The target is the outer membrane protein assembly factor BamE from unclassified Betaproteobacteria: MKLRTSLIATLLLAACASHSGSGLAPGEARREQVQALMGPPALSWKDADGSVQLAYPLGPAGFDTYMVKLGPDGRLQSIANVLDEQTFARIRAGMTKDEVLRLIGPPDYSRSAYFKARDELAWEWRFREIYGNPARFAVLFDATAGSVRNTMILPEHYPKD

The starting binder is a 117-residue nanobody (VHH): QVQLVESGGGLVQAGGSLRLSCAASGITYPLPGMAWYRQDPGKQRALVARINILGRTKYDDSVKGRFTISRDNAKNTVHLQMNSLKPEDTAVYYCNALDLIASEDYWGQGTQVTVSS

Modelled complex:
């Protein structure tokens, strides 16, 4: 009894643990496996259809934010760096702060700036432009309404005043 | 079809350095995990170092401070800088990549590292 039960359980566990830690059948990776590998997300969203989106920024000085999407069935569908010009182009005047976070993840809040004369809040992200050089992307908000006014791509080093 | 191709192995004297490289082809999205394993004759492959897509690393205790893993997410390449090599580091080194979208492990063919005294 003990030996047979232990052997069966050991064999099943060993089979599950024999790979680089996945232990899953093809196409079955879920949130738990993502978080085991990548840690807790910085932000998450759950949609009405049961889909989940997780944001993984590489930190305040990083050049990438990986967005992870899980379908309504809980399976991992995609991982993509969203800090690129194609994604930035989807940010339009009138969007909320939450809509911006959903598209490109959290900014480096330590580099946020408030411009009193314009009543304007600027968020910024670092990214690599298409030639691979460092650059910054800024989203300018109406600081009272919290809505996007404009966006811009800036050199890595630029004056904020 | 995803393929991993290792390079950079060879023969080196103790105290020397090698840089292993591995490139993944046949994939259009970044791989969540990449790693280097070693295999000694008659043994299972053992983790040497791993790095996730966020750059977080883990090393076997025997290589900490001597080996550095790094990756280029856009190219799906991983590197192992092997410094202060010892004869004990002699093994076949395998590149590994974890594809959480396909739920697959990919393995290279291996590259021999030989450290002579």
């Amino acid at each position: 009894m003990k030996l047979r039960t232990s052997l069966i359980a050991t064999l099943l566990l060993a089979a599950c643990a024999s790979h680089s830690g996945s232990g899953l059948a093809p196409g079955e990776a879920r949130r738990e496996q993502v978080q085991a590998l990548m840690g807790p997300p910085a932000l998450s969203w759950k949609d009405a259809d049961g889909s989940v989106q997780l944001a993984y920024p590489l930190g305040p000085a990083g050049f990438d934010t990986y967005m992870v999407k899980l379908g309504p069935d809980g399976r991992l569908q995609s991982i993509a760096n969203v800090l690129d010009e194609q994604t930035f182009a989807r940010i339009r005047a009138g969007m909320t702060k939450d809509e911006v976070l959903r598209l490109i993840g959290p900014p480096d809040y330590s580099r946020s700036a408030y411009f009193k004369a314009r009543d304007e809040l600027a968020w910024e992200w670092r990214f690599r432009e298409i030639y691979g050089n460092p650059a910054r992307f800024a989203v300018l908000f109406d600081a009272t309404a919290g809505s996007v006014r404009n966006t811009m791509i800036l050199p890595e080093h630029y004056p904020k005043d | 079809q995803v393929q991993l191709v290792e390079s950079g192995g060879g023969l080196v004297q103790a105290g020397g350095s090698l840089r292993l490289s591995c490139a993944a082809s046949g994939i259009t999205y970044p791989l969540p995990g990449m790693a280097w394993y070693r295999q000694d004759p008659g043994k299972q492959r053992a983790l040497v170092a791993r790095i996730n897509i966020l750059g977080r690393t883990k090393y076997d205790d025997s290589v900490k401070g001597r080996f550095t893993i790094s990756r280029d997410n856009a190219k799906n390449t991983v590197h192992l800088q092997m410094n202060s090599l010892k004869p004990e580091d002699t093994a076949v080194y395998y590149c590994n990549a974890l594809d959480l979208i396909a739920s697959e492990d990919y393995w290279g063919q291996g590259t021999q590292v030989t450290v002579s005294s």

The site combines a target helix bearing Q33, V34, L37 and M38 with strand residues Y56, Y66 and Q77 to I79 and loop residues L58 and L76. The nanobody meets this largely hydrophobic surface with P30 and P32 of CDR1, N52 to L54 and R56 of CDR2, L100 and I101 of CDR3, and framework residue N73. CDR3 also hydrogen-bonds to target S20 and the backbone around target G27. Numbering is sequential along each chain and follows no antibody scheme.

All structures and outcomes are computed rather than measured, and reflect how a structure prediction model rates each variant's interface. Each variant is built on and compared with the best design so far, called the incumbent.

The first variant, L100Y, replaces a CDR3 leucine that rests against target A29, Q33 and V34. Predicted binding is greatly reduced, and the starting design remains the incumbent. The model cannot place the variant reliably, so its contacts are unknown. A plausible reason is that the space beside the helix fits leucine but not a longer, rigid aromatic side chain.

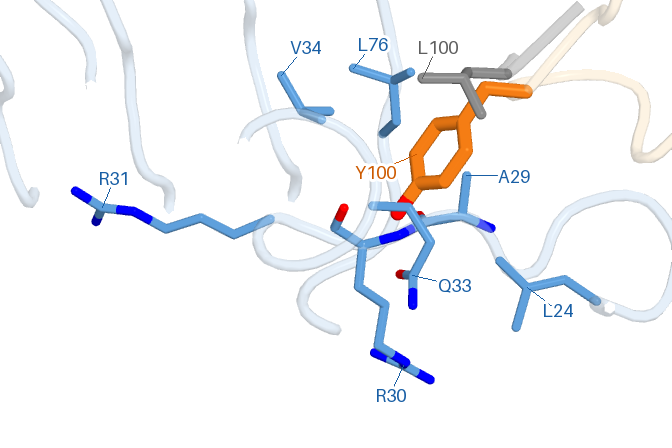
L100Y is overlaid on the earlier pose, with the old side chain gray, the new one orange, and target residues including A29, Q33 and V34 blue. Each close-up shows one of several predicted models, with close polar atoms joined by dashes; the discussion ignores those that don't recur across predictions.

N52T alters a CDR2 asparagine that lies against target L37 and hydrogen-bonds to its backbone. The change is expected to hurt and is dropped. No dependable pose emerges, but threonine is shorter and branches close to the main chain, so it may be unable to reach the backbone as the amide does.

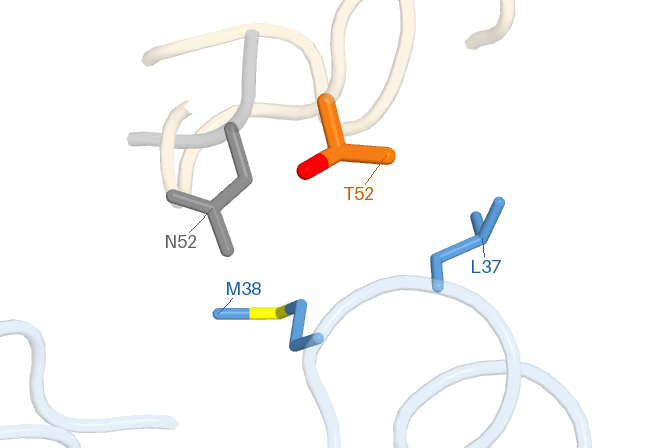
N52T is shown with target L37 and M38.

In L54Q/D105H, the original CDR2 leucine contacts target M38, Y56 and L58, while the CDR3 aspartate only grazes target H19, S20 and S22. This variant is much less likely to bind, by the model, and is set aside. Its placement is uncertain. Putting a polar amide into a hydrophobic cluster is a likely cost, although the effect of the histidine cannot be separated from it.

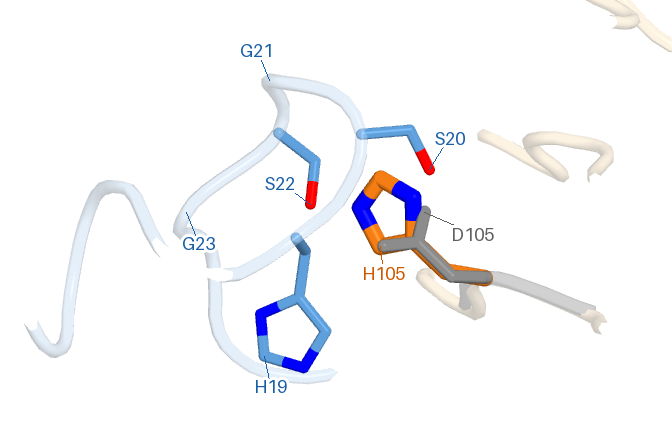
D105H is overlaid on the earlier pose near target H19, S20 and S22.

I101R changes the CDR3 isoleucine lying along target L76, Q77 and S78. It is computed to be strongly unfavorable, and the incumbent stands. The model finds no convincing arrangement for the complex. Arginine probably substitutes poorly for a compact nonpolar group here, since its charge is costly to shield from water.

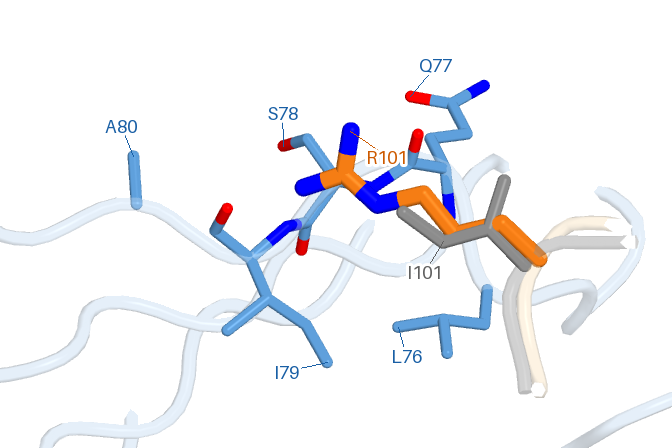
I101R is overlaid on the earlier pose beside target L76, Q77 and S78.

L98K/I101L pairs a different replacement of that isoleucine with a change at binder L98, which brushes target L37. The pair is predicted to diminish binding and is not kept. The nanobody adopts a different pose, with K98 against target I130 and Y131, while L101 touches target Q86 and hydrogen-bonds to it through its own backbone. The relocation suggests a poorer fit at the original site, for which either change could be responsible.

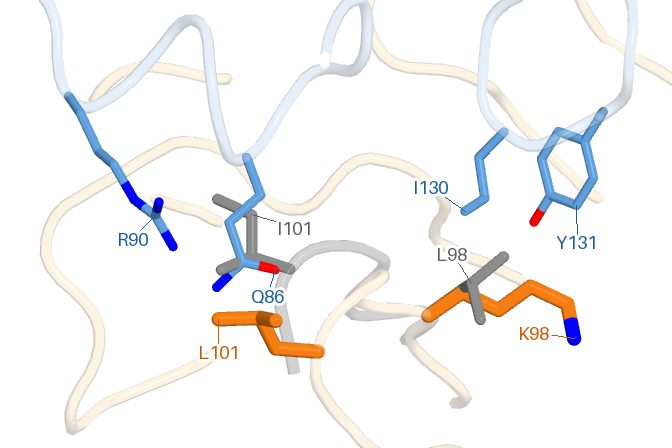
L98K/I101L is shown near target Q86, I130 and Y131, with the old binder laid onto the new pose.

G33A/D105N adds a methyl group to a CDR1 glycine in marginal contact with target L37, and neutralizes the aspartate near target H19, S20 and S22. Predicted binding is improved, and this variant becomes the incumbent. In a shifted pose, binder A33 sits against L37, and N105 has no persistent partner. The added nonpolar contact is a reasonable explanation, but removing the charge may also matter, and neither change is tested alone.

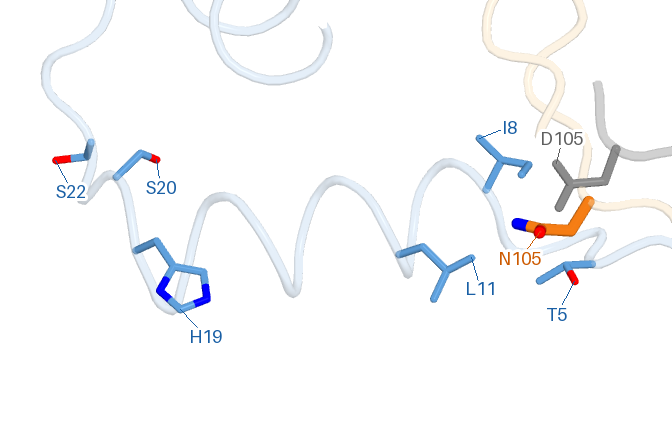
D105N is shown with target T5, I8, L11, H19, S20 and S22.

L98Q/S103R changes two CDR3 residues: L98 skims target L37, and S103 has no lasting contact in the new incumbent. Together the changes are expected to hurt considerably, so neither is retained. The pose moves, binder Q98 and L100 meet L37, and binder L54 loses target M38. R103 lies close to target R30 and R75, making repulsion between positive charges a likely contributor.

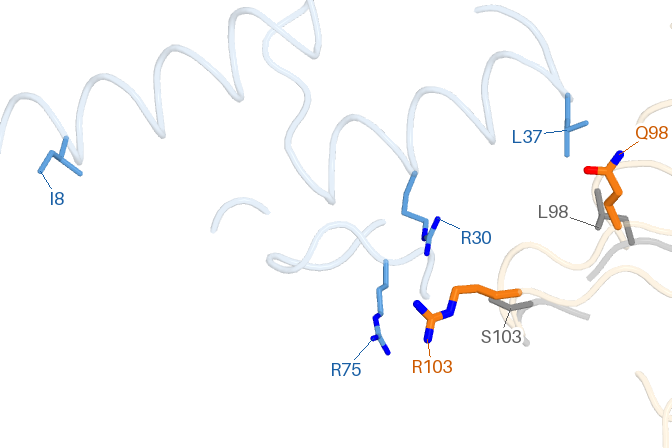
L98Q/S103R is shown with target I8, R30, L37 and R75.

L54V shortens the CDR2 leucine that now spans target M38 and Y56. The change is computed to be unfavorable, and leucine stays. Valine keeps Y56 but loses M38, while an adjustment in pose brings binder S103 against target P26. Taken with the earlier glutamine variant, this suggests that position 54 needs both length and nonpolar character.

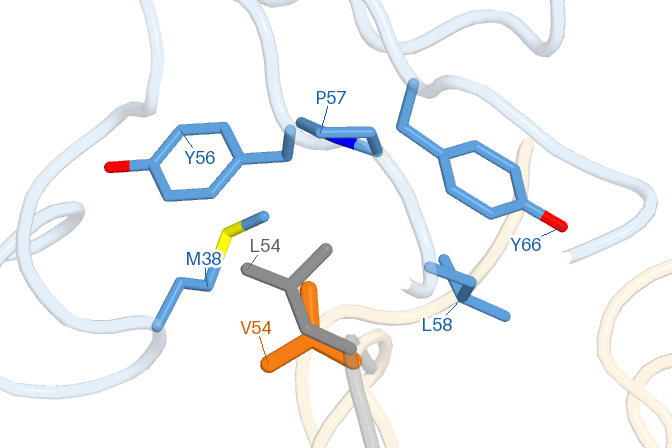
L54V is shown among target M38, Y56, L58 and Y66.

I53L moves the branch point of the neighboring CDR2 side chain, which contacts target M38 and Y66. It is predicted to boost binding and is carried forward. Leucine keeps the same partners, but the pose shifts so that binder L98 and L100 engage target L37 as binder A33 leaves it. The benefit may come from better seating of CDR3 on the helix, since the contacts at position 53 alone do not explain it.

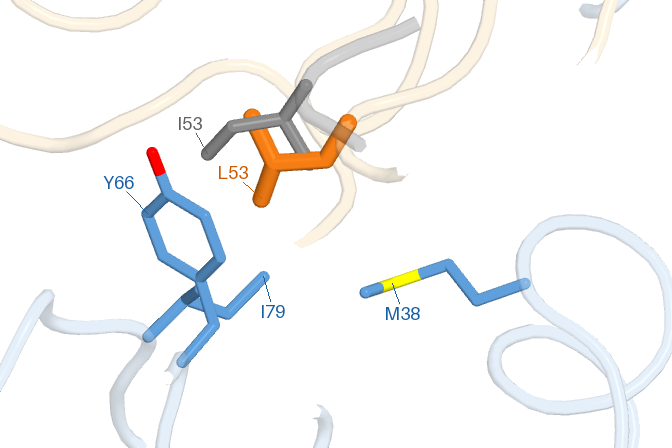
I53L is shown with target M38, Y66 and I79.

In I101L/S103I, the original isoleucine lies along target L76 to S78, and the serine now touches target P26 and hydrogen-bonds to the backbone of G27. By the model, the variant is less likely to bind, and it is discarded. L101 retains the isoleucine's partners, whereas I103 finds no stable contact. As the pose shifts, binder L54 and R56 both lose their hold on target M38. Loss of the serine hydroxyl is a plausible cause, though I101L may contribute.

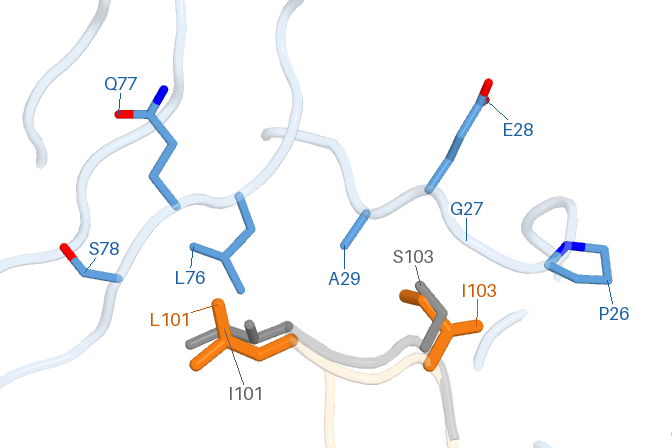
I101L/S103I is shown with target P26 to A29 and L76 to S78.

P30K replaces a CDR1 proline that rests on target Y66 and I79. Predicted binding is reduced, leaving the incumbent in place. In the shifted pose, lysine keeps both partners and adds a hydrogen bond between its backbone and that of I79, so the contacts do not account for the result. Proline's rigidity may help hold the loop in shape.

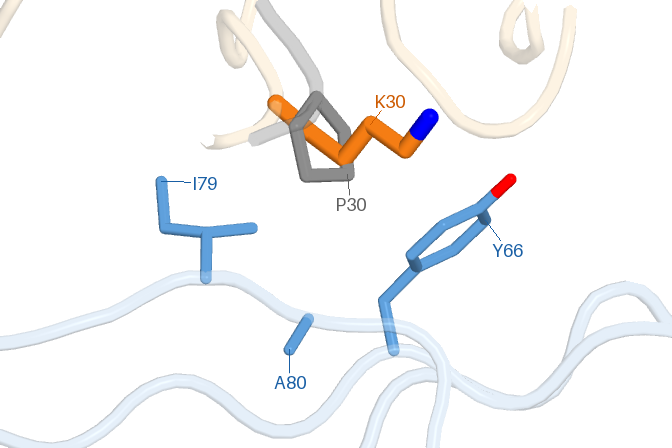
P30K is shown beside target Y66, I79 and A80.

R50H/L100F combines a change at a CDR2 arginine that has no regular target partner with one at L100, now surrounded by target A29, V34, L37 and L76. The combination is predicted to diminish binding sharply and is dropped. It yields no trustworthy pose. Phenylalanine may crowd the site as proposed for tyrosine, but a cost from R50H cannot be excluded.

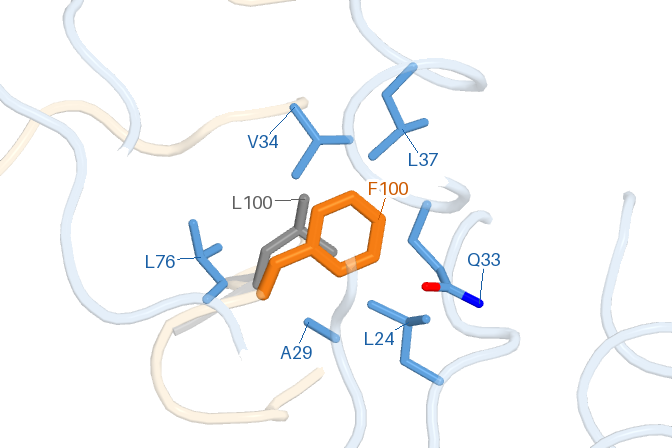
L100F is overlaid on the earlier pose among target A29, V34, L37 and L76.

N52Y/L53P alters adjacent CDR2 residues, the asparagine bonded to the backbone of target L37 and the leucine against target M38 and Y66. The variant is computed to be highly unfavorable and is not adopted. Its binding geometry is unresolved. Tyrosine probably cannot reproduce the small amide's hydrogen bond, and proline may distort the loop while offering less nonpolar reach.

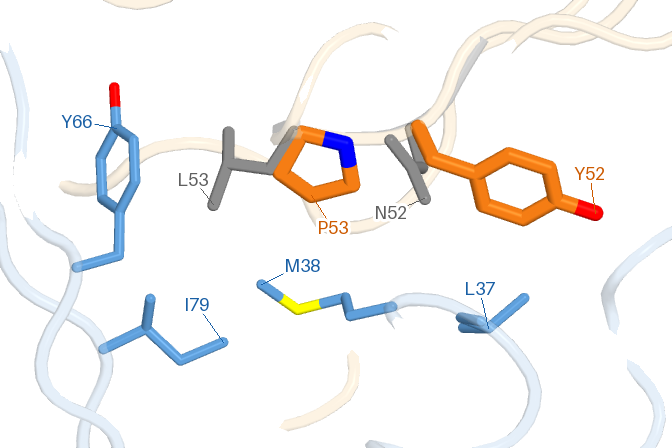
N52Y/L53P is overlaid on the earlier pose near target L37, M38 and Y66.

L100Y is next applied to the current incumbent, where the leucine contacts target A29, V34, L37 and L76. It is again expected to hurt severely, and leucine is retained. The model settles on no reliable pose. The same result in two backgrounds, alongside the phenylalanine variant, supports the inference that an aromatic ring fits poorly here.

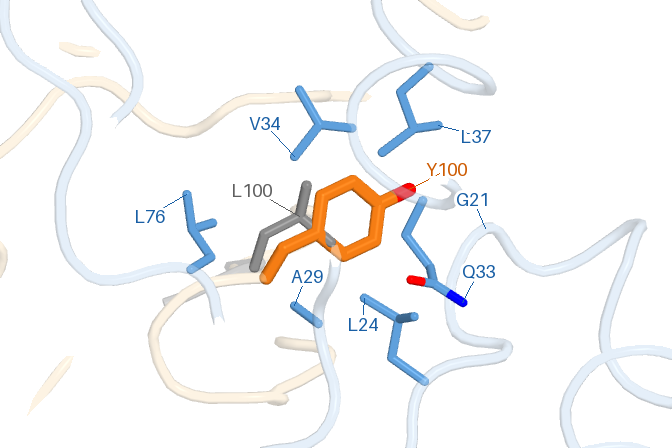
L100Y is overlaid on the earlier pose beside target A29, Q33, V34, L37 and L76.

R56N/L100D replaces that same leucine together with a CDR2 arginine that hydrogen-bonds to the backbone of target M38. The model makes this variant far less likely to bind, and the incumbent holds. No contacts can be assigned with confidence. Aspartate is small, so burial of its charge is a more plausible problem than crowding, and shortening the arginine may add to the loss.

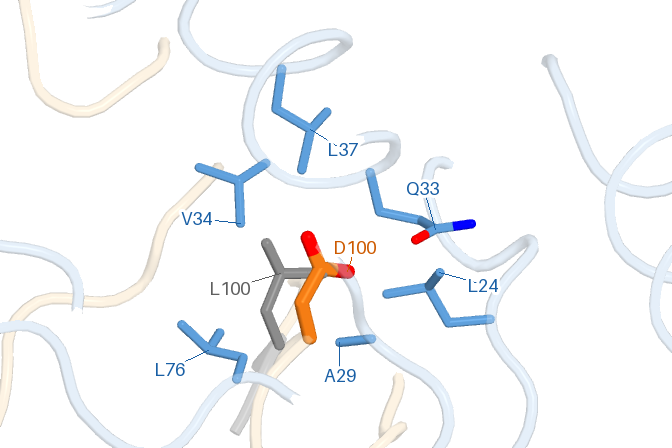
L100D is overlaid on the earlier pose near target A29, V34, L37 and L76.

P32I exchanges the CDR1 proline that leans on target I79 alone for a branched aliphatic residue. The change is expected to help, and the variant becomes the incumbent. With a shift in pose, I32 reaches V34, L37 and M38 on the target helix. Binder L98 and L100 give up L37, and binder R56 loses its bond to M38. Covering the helix's hydrophobic face from CDR1 appears to outweigh these losses.

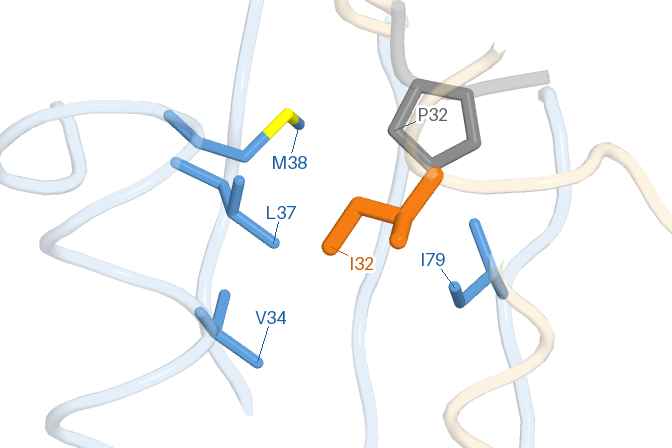
P32I is shown with target V34, L37, M38 and I79.

I32Y puts an aromatic ring in place of this isoleucine against target V34, L37 and M38. Predicted binding is greatly reduced, so isoleucine stays. Tyrosine keeps L37 and M38 and hydrogen-bonds to the L37 backbone, but loses V34. The shifted pose returns binder L100 to L37, yet breaks the bonds from binder N52 to L37 and from binder S103 to target R30, and separates binder L53 from M38. The larger ring likely gains its hydrogen bond at the expense of the surrounding fit.

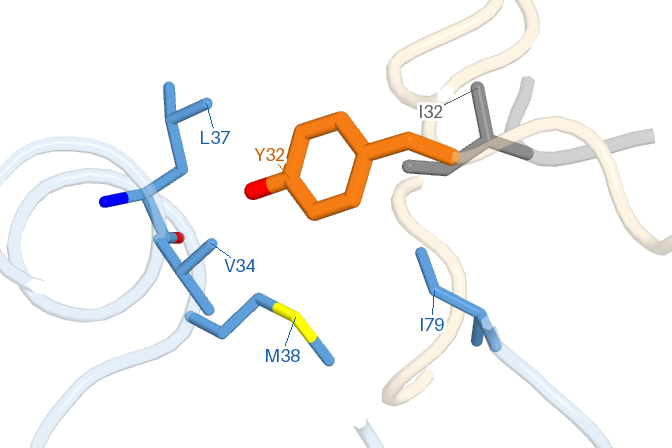
I32Y is shown with target V34, L37, M38 and I79.

The best design overall carries P32I/G33A/I53L/D105N, and its predicted binding is greatly improved over the start: QVQLVESGGGLVQAGGSLRLSCAASGITYPLIAMAWYRQDPGKQRALVARINLLGRTKYDDSVKGRFTISRDNAKNTVHLQMNSLKPEDTAVYYCNALDLIASENYWGQGTQVTVSS

Its interface is modelled with confidence. Beyond the central site, binder L98 and N105 now touch L13 and A9, respectively, in a helix near the target's N-terminus.

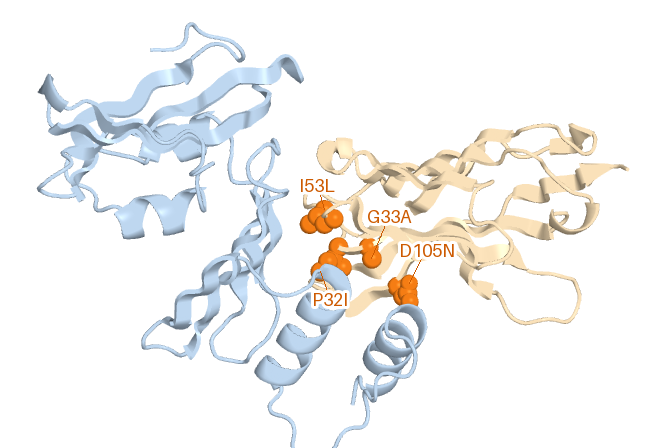
The final complex is shown with the target pale blue, the binder pale orange, and the side chains that differ from the start as orange spheres.

Against this target, the predictions favor medium-sized aliphatic side chains fitted around the V34, L37 and M38 helix face and the nearby strands. Isoleucine at binder position 32 covers that face, leucine at 53 bridges target M38 and Y66, and leucine at 54 reaches target M38, Y56 and L58. In CDR3, leucine at 100 meets target Q33 and L76, and isoleucine at 101 follows target L76 to S78. Proline is preferred to lysine at binder position 30, and alanine at 33 with asparagine at 105 is favored as a pair. Small polar residues supply the modelled hydrogen bonds: binder N52 to the backbone of target L37, S103 to target R30, and the unvaried N73 to target Y66.

The predictions disfavor tyrosine at binder positions 32 and 100, arginine at 101, and shorter side chains at 52 and 54. Paired changes also argue, less directly, against negative charge at 100, a polar residue at 54, proline at 53, and positive charge at 103 near target R30 and R75. Overall, they favor a close nonpolar fit that preserves the bond from N52 over added bulk, charge or an extra hydrogen bond.